# Designing a minibinder for a bacterial peptidase A2 domain-containing protein

The target is a bacterial peptidase A2 domain-containing protein, possibly a single domain of it.

Target sequence: MAIDLRVVHGLPIVCIDVIFSGRQLHLENVLLDTGSAGTILDADKVAEIGVRPEGTDRTAIIHGVGGTEIVFTKWFDAVVLGDWTVSECKIEIGAMDYGIEIDGILGFDFIRTAGLIIDSNKMQVYATH

Starting binder: SLPGIKVEEDPNDPEDQEILKALYIKDAEKRSARVLRKYREAGREDYEEVKRQIAELMKELLDPNASFEQFVKNWIELYNFISRAEIALRQ

All structures and binding outcomes here are computed predictions, not measurements.

## 1. N80Y

What happens if tyrosine replaces N80, in helix 3 of the starting binder?

Prediction: The design ranks lower. N80 rests against target R52, but the tyrosine variant cannot be placed reliably, so its contacts offer no explanation. The starting binder remains the incumbent, the best design so far and the basis for the next.

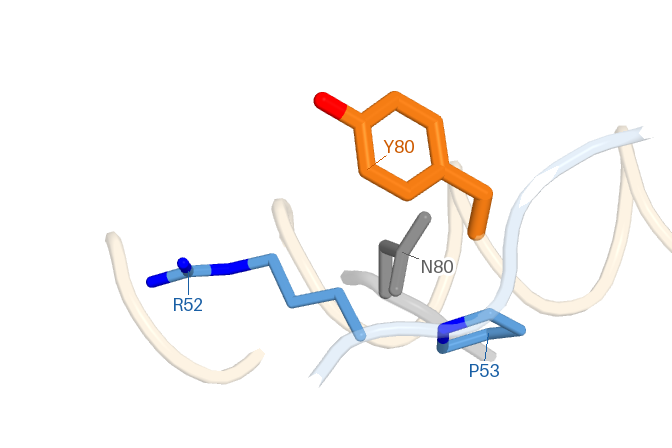
N80Y near target R52 and P53, with the old side chain gray, the new one orange and target residues blue. Here and below, any dashes link polar atoms that lie close in one sampled model; the text goes by what most predictions agree on, which may be fewer bonds.

## 2. P3K

How does lysine compare with proline in the binder's N-terminal loop?

Prediction: P3K is predicted to be tolerated, and the incumbent stays. Lysine keeps the backbone hydrogen bond to target S36 and the contacts with I40 and I105, trading packing against S36 for I62. Its long hydrocarbon stem may stand in for the proline ring.

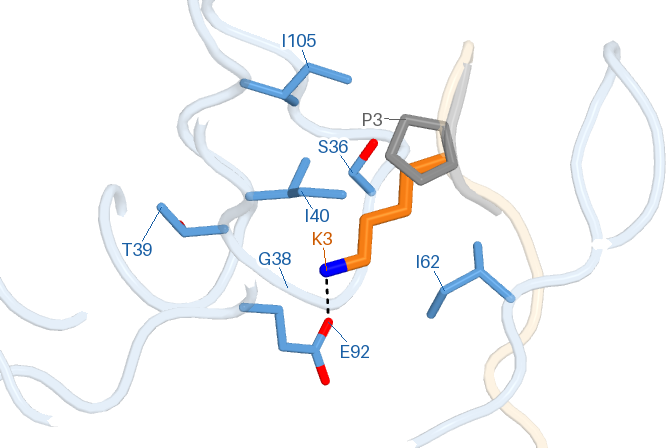
P3K among target S36, I40, I62 and I105.

## 3. I5S/R31S

What do serines do at position 5 in the binder's strand and position 31 in helix 1?

Prediction: Predicted affinity decreases sharply. In the incumbent, I5 pairs its backbone with that of target H63, while R31 only grazes target A43 and D44. The variant has no dependable binding geometry, and neither substitution can be blamed separately.

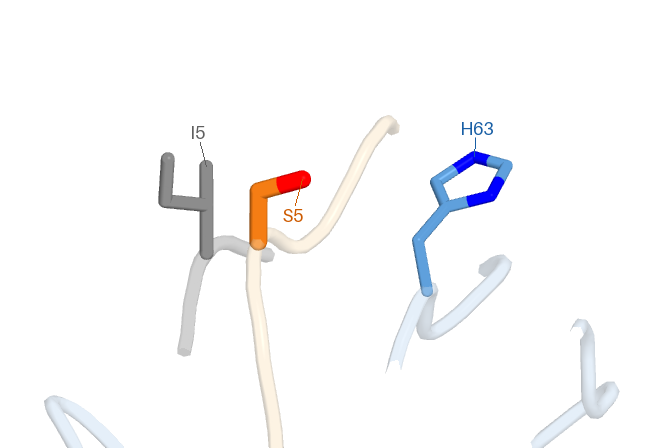
I5S beside target H63.

## 4. L2F

Does an aromatic ring at loop position 2 change anything?

Prediction: The design ranks about level, so leucine stays. Both side chains contact target L31 and Y98. Phenylalanine exchanges target I105 for L11 and I100, and keeps the backbone hydrogen bond to D33 but not the one to V65. This hydrophobic pocket seems to accept either shape.

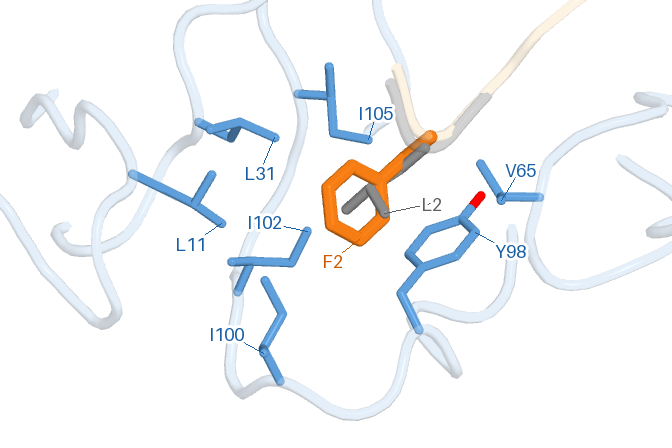
L2F among target L11, L31, Y98, I100 and I105.

## 5. R31H/R90Y

What if an arginine in helix 1 and another in helix 3 become rings?

Prediction: Predicted binding is much weaker. The incumbent's R90 forms a salt bridge with target E48 and a hydrogen bond to the D44 backbone, whereas its R31 makes only marginal contact. The variant's placement is too uncertain to show what either ring does.

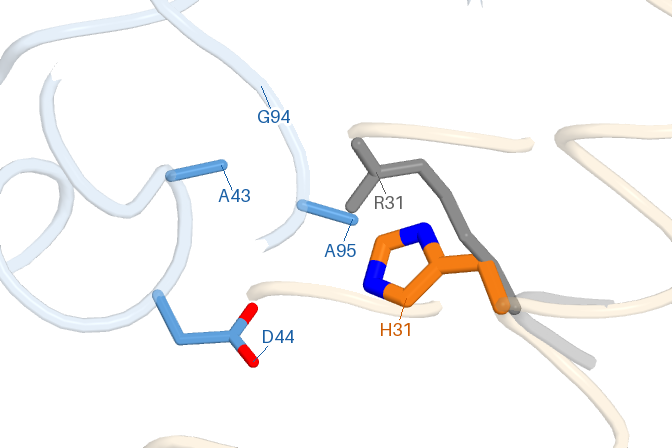
R31H laid onto the earlier design's pose, near target A43, D44, G94 and A95.

## 6. E9Y/L23A

How does the binder fare with tyrosine in the loop after its strand and alanine in helix 1?

Prediction: Predicted affinity increases greatly, and this design becomes the incumbent. Y9 keeps glutamate's contact with target I61 and adds a hydrogen bond to H63. A23 still touches target I61 and I70 but no longer reaches T68. The gain comes although the binder's N-terminal loop loses interactions with target G35 and S36.

An uncharged ring may suit the hydrophobic I61, and a small side chain may let the helix settle more comfortably, but the two effects are not separated.

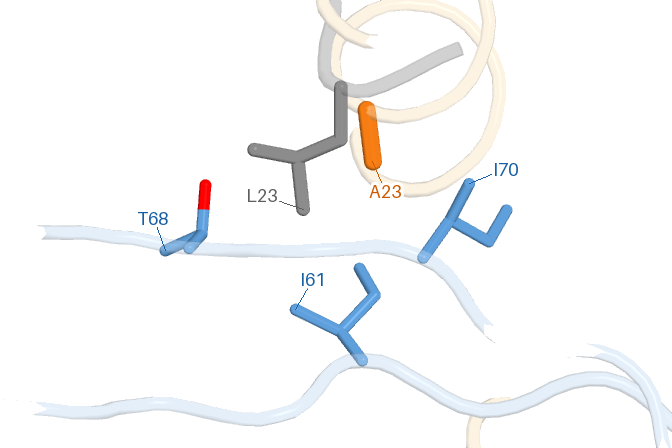
L23A facing target I61, T68 and I70.

## 7. R90Q

What follows from removing the charge at the end of helix 3?

Prediction: Predicted binding is essentially unchanged, and the incumbent stands. Glutamine gives up the salt bridge to target E48 and finds no lasting partner, while the binder's N-terminal loop regains contact with target G35 and S36. That salt bridge appears dispensable.

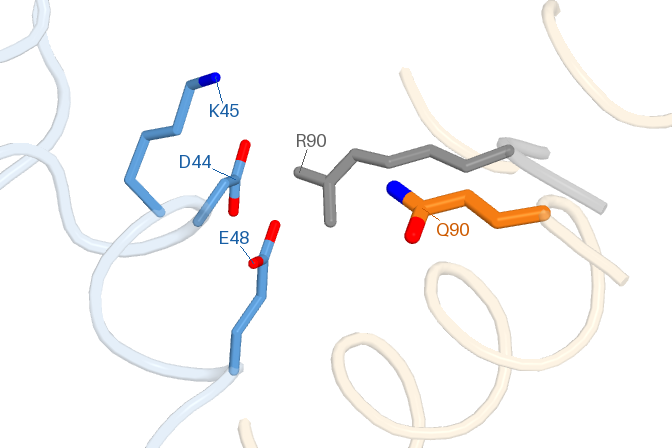
R90Q near target D44, K45 and E48.

## 8. E86R

What does reversing a charge one turn earlier in helix 3 do?

Prediction: E86R is predicted to be advantageous and is carried forward. Glutamate puts a negative charge beside target D44, and arginine keeps the contact without that repulsion, a likely reason for the gain. Salt bridges also appear from binder K30 and R34 to target E69 and D42, respectively.

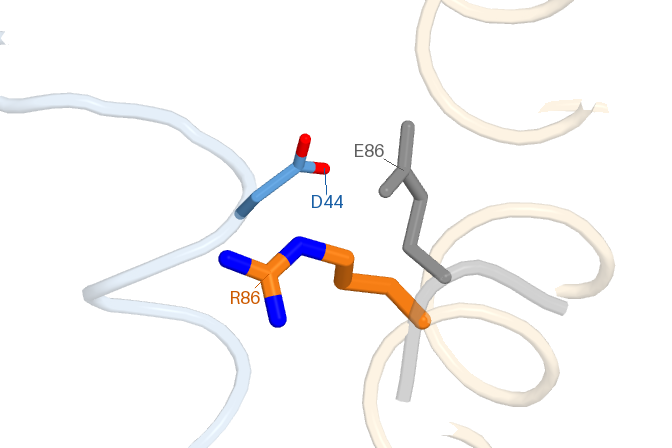
E86R beside target D44.

## 9. I5N/Y9F

What if strand position 5 turns polar while loop position 9 loses its hydroxyl?

Prediction: The pair ranks worse. N5 preserves backbone pairing with target H63. F9 still meets target I61 but cannot make tyrosine's hydrogen bond to H63, and two helix 1 salt bridges disappear. The hydroxyl may matter, although asparagine is also a poorer strand former than isoleucine.

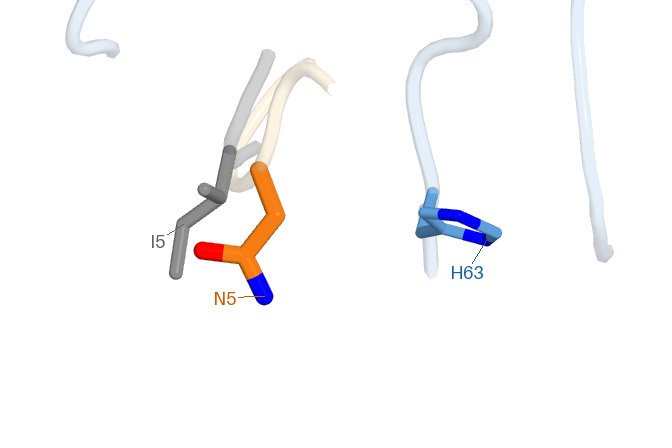
I5N beside target H63.

## 10. R90L

How does leucine perform at the end of helix 3?

Prediction: It ranks higher, and R90L joins the incumbent. Leucine lies against target E48 without arginine's salt bridge. Since glutamine made no steady contact and brought no gain in an earlier incumbent, nonpolar packing seems a better explanation than charge removal alone.

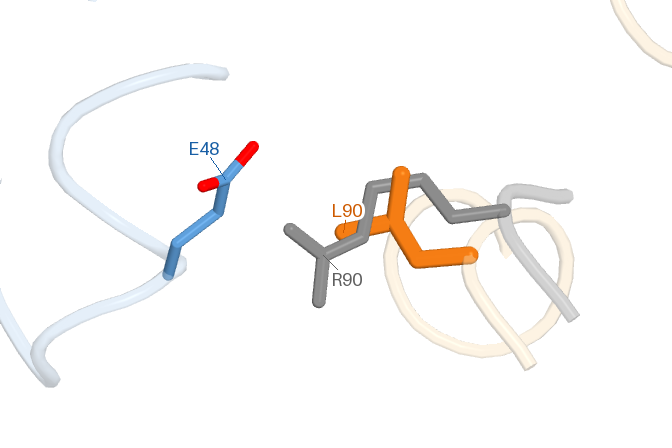
R90L beside target E48.

## 11. R37A/R86D

What comes of exchanging arginines for alanine in helix 1 and aspartate in helix 3?

Prediction: Predicted affinity decreases. A37 loses the salt bridge to target D97. D86 loses the one the incumbent makes to target E48 and returns negative charge to the vicinity of D44. This fits the charge argument of design 8, though either substitution could contribute.

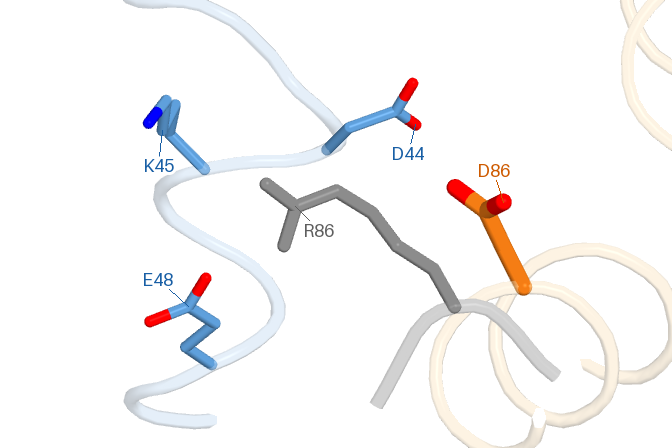
R86D near target D44, K45 and E48.

## 12. A23W/S83E

What about tryptophan in helix 1 together with glutamate in helix 3?

Prediction: The combination is predicted to be severely damaging. W23 keeps target I61 but trades I70 for T68, and binder Y9 and K26 lose their hydrogen bonds to the target. Where S83 only brushes target A47, E83 brings a like charge close to D44. Crowding and repulsion are both plausible causes.

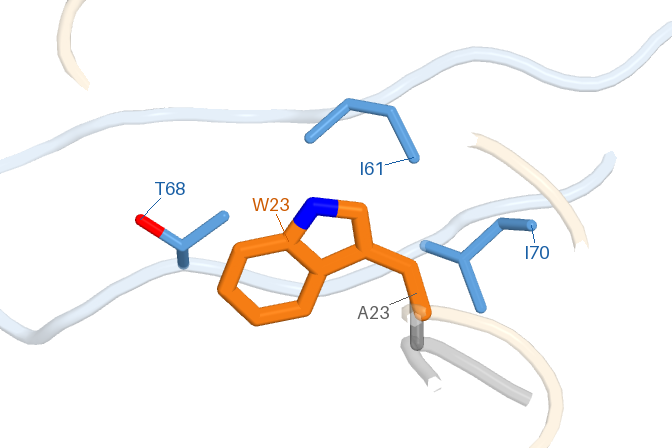
A23W facing target I61, T68 and I70.

## 13. K30V

How does a short, branched side chain compare with lysine in helix 1?

Prediction: Predicted binding is stronger, making this the incumbent. Valine replaces a salt bridge to target E69 with packing against A95 and D97, and binder R34 gains a hydrogen bond to the target's A95 backbone. Close packing may be worth more here than a flexible ion pair.

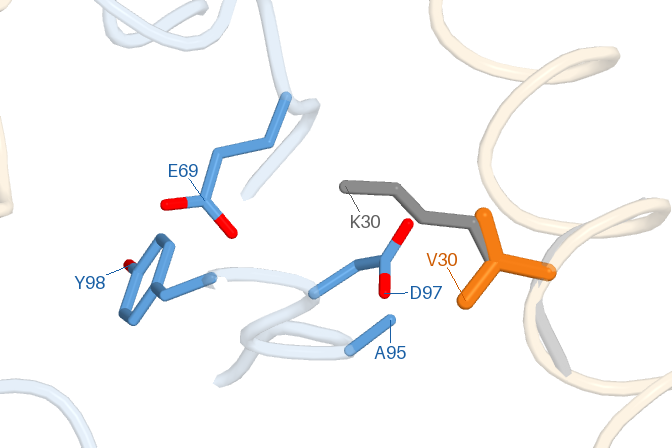
K30V among target E69, A95, D97 and Y98.

## 14. P3S

Does it matter if the N-terminal loop's proline becomes serine?

Prediction: The ranking hardly moves, and proline is retained. Serine hydrogen-bonds to target S36 in place of proline's packing against S36 and I105, apparently an even exchange.

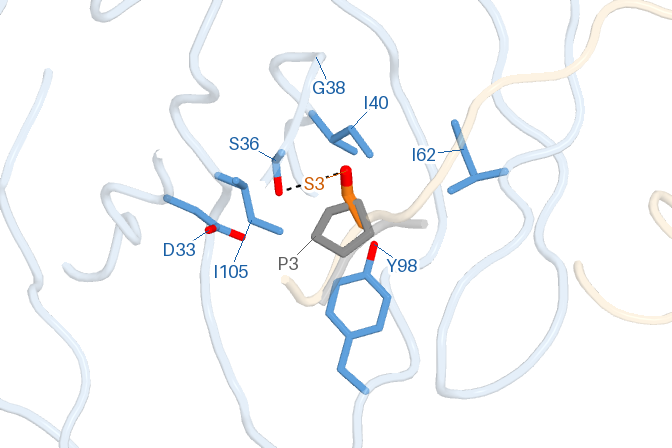
P3S near target D33, S36, I40 and I105.

## 15. N80E

What does an acid do at position 80 of helix 3?

Prediction: Predicted affinity stays about the same, so N80 remains. In this incumbent, asparagine only skims target R52 and P53. Glutamate forms a salt bridge with R52, but the cost of taking charges out of water may cancel the attraction.

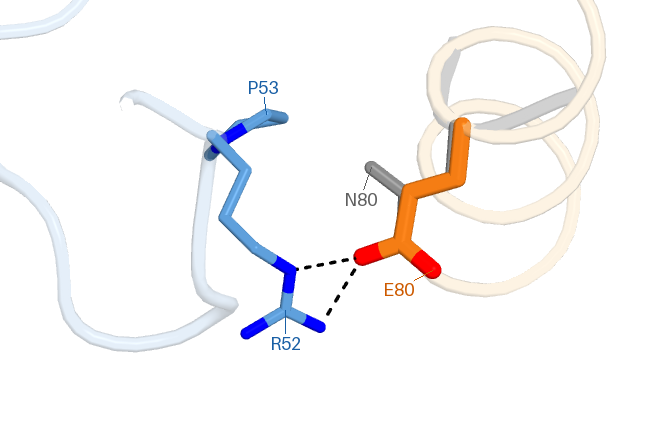
N80E near target R52 and P53.

## 16. A23S/D27W

What happens with serine and tryptophan on successive turns of helix 1?

Prediction: The design ranks far lower. S23 keeps target I70 but loses I61. D27 touches only target I70, whereas W27 also spreads over A43, V71, F72 and I93 through A95. Meanwhile, binder R31 and W75 lose contact with target A95 and F72, respectively. The new ring may displace useful packing, or serine may be too polar for its site.

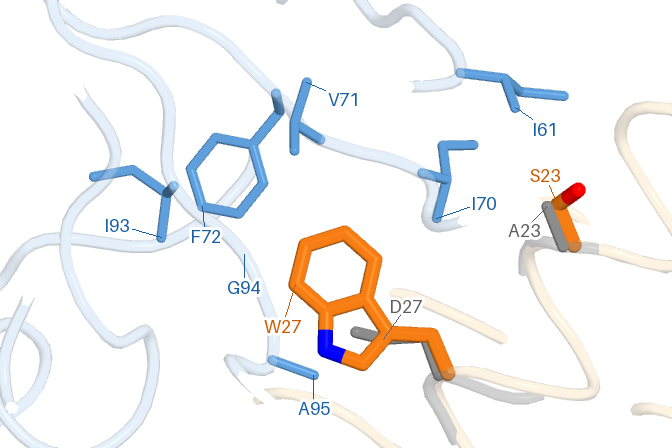
A23S/D27W with target I61, I70, F72, I93 and A95.

## 17. K6A/V30I

What if the strand's lysine is shortened while position 30 in helix 1 grows?

Prediction: Both together are predicted to be tolerated, without displacing the incumbent. A6 surrenders the salt bridge to target E92 and most of the contact with A60. I30 retains target D97 but not A95. The contacts do not explain why these losses cost so little.

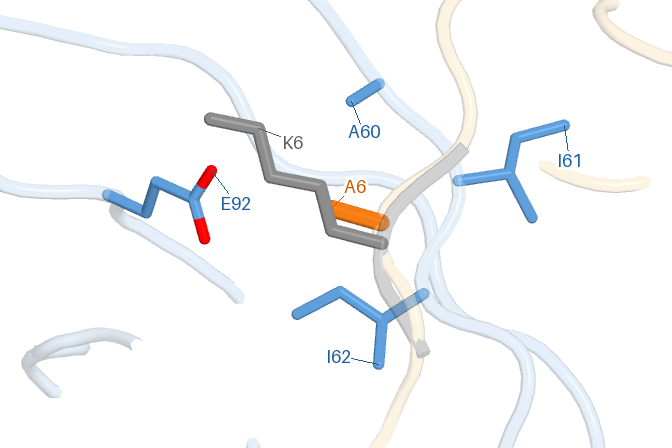
K6A near target A60, I61, I62 and E92.

## What this target wants from a binder

The best overall is design 13, which carries E9Y/L23A/K30V/E86R/R90L. It ranks far above the start, and its interface is modelled with confidence.

Final binder: SLPGIKVEYDPNDPEDQEILKAAYIKDAEVRSARVLRKYREAGREDYEEVKRQIAELMKELLDPNASFEQFVKNWIELYNFISRARIALLQ

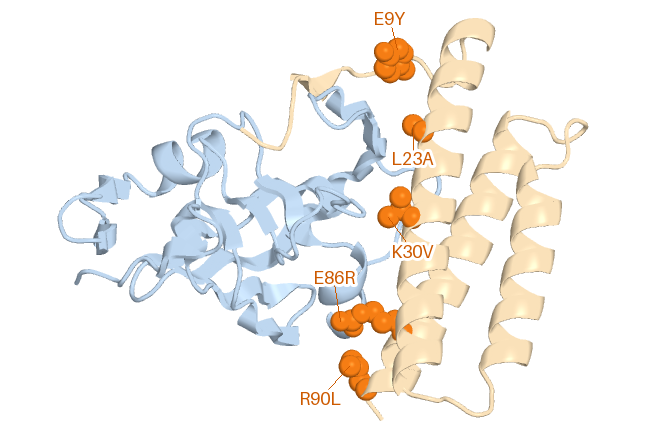
The final complex, with the target pale blue, the binder pale orange and side chains that differ from the start as orange spheres.

The predictions favor a binder that pairs the backbone of I5 and V7 with target H63 and I61, and fills the pocket around target L31 and Y98 with leucine or phenylalanine at position 2. Binder W75, I76 and Y79 cover target P53, though they are never varied. Position 3 is permissive.

Around target I61, H63 and I70, the favored combination is tyrosine at binder position 9 with alanine at 23. The predictions also prefer compact nonpolar packing at position 30 and leucine at 90. Facing the acidic patch of target D42, D44 and E48, they favor arginine at binder position 86, alongside R31 and R34.

They disfavor acids near target D44 and tyrosine at binder position 80. Tryptophan at 23 or 27, polar residues at 5 and replacements for R31 also look best avoided, although that evidence comes only from paired substitutions. An added salt bridge or a broader contact does not by itself ensure stronger predicted binding.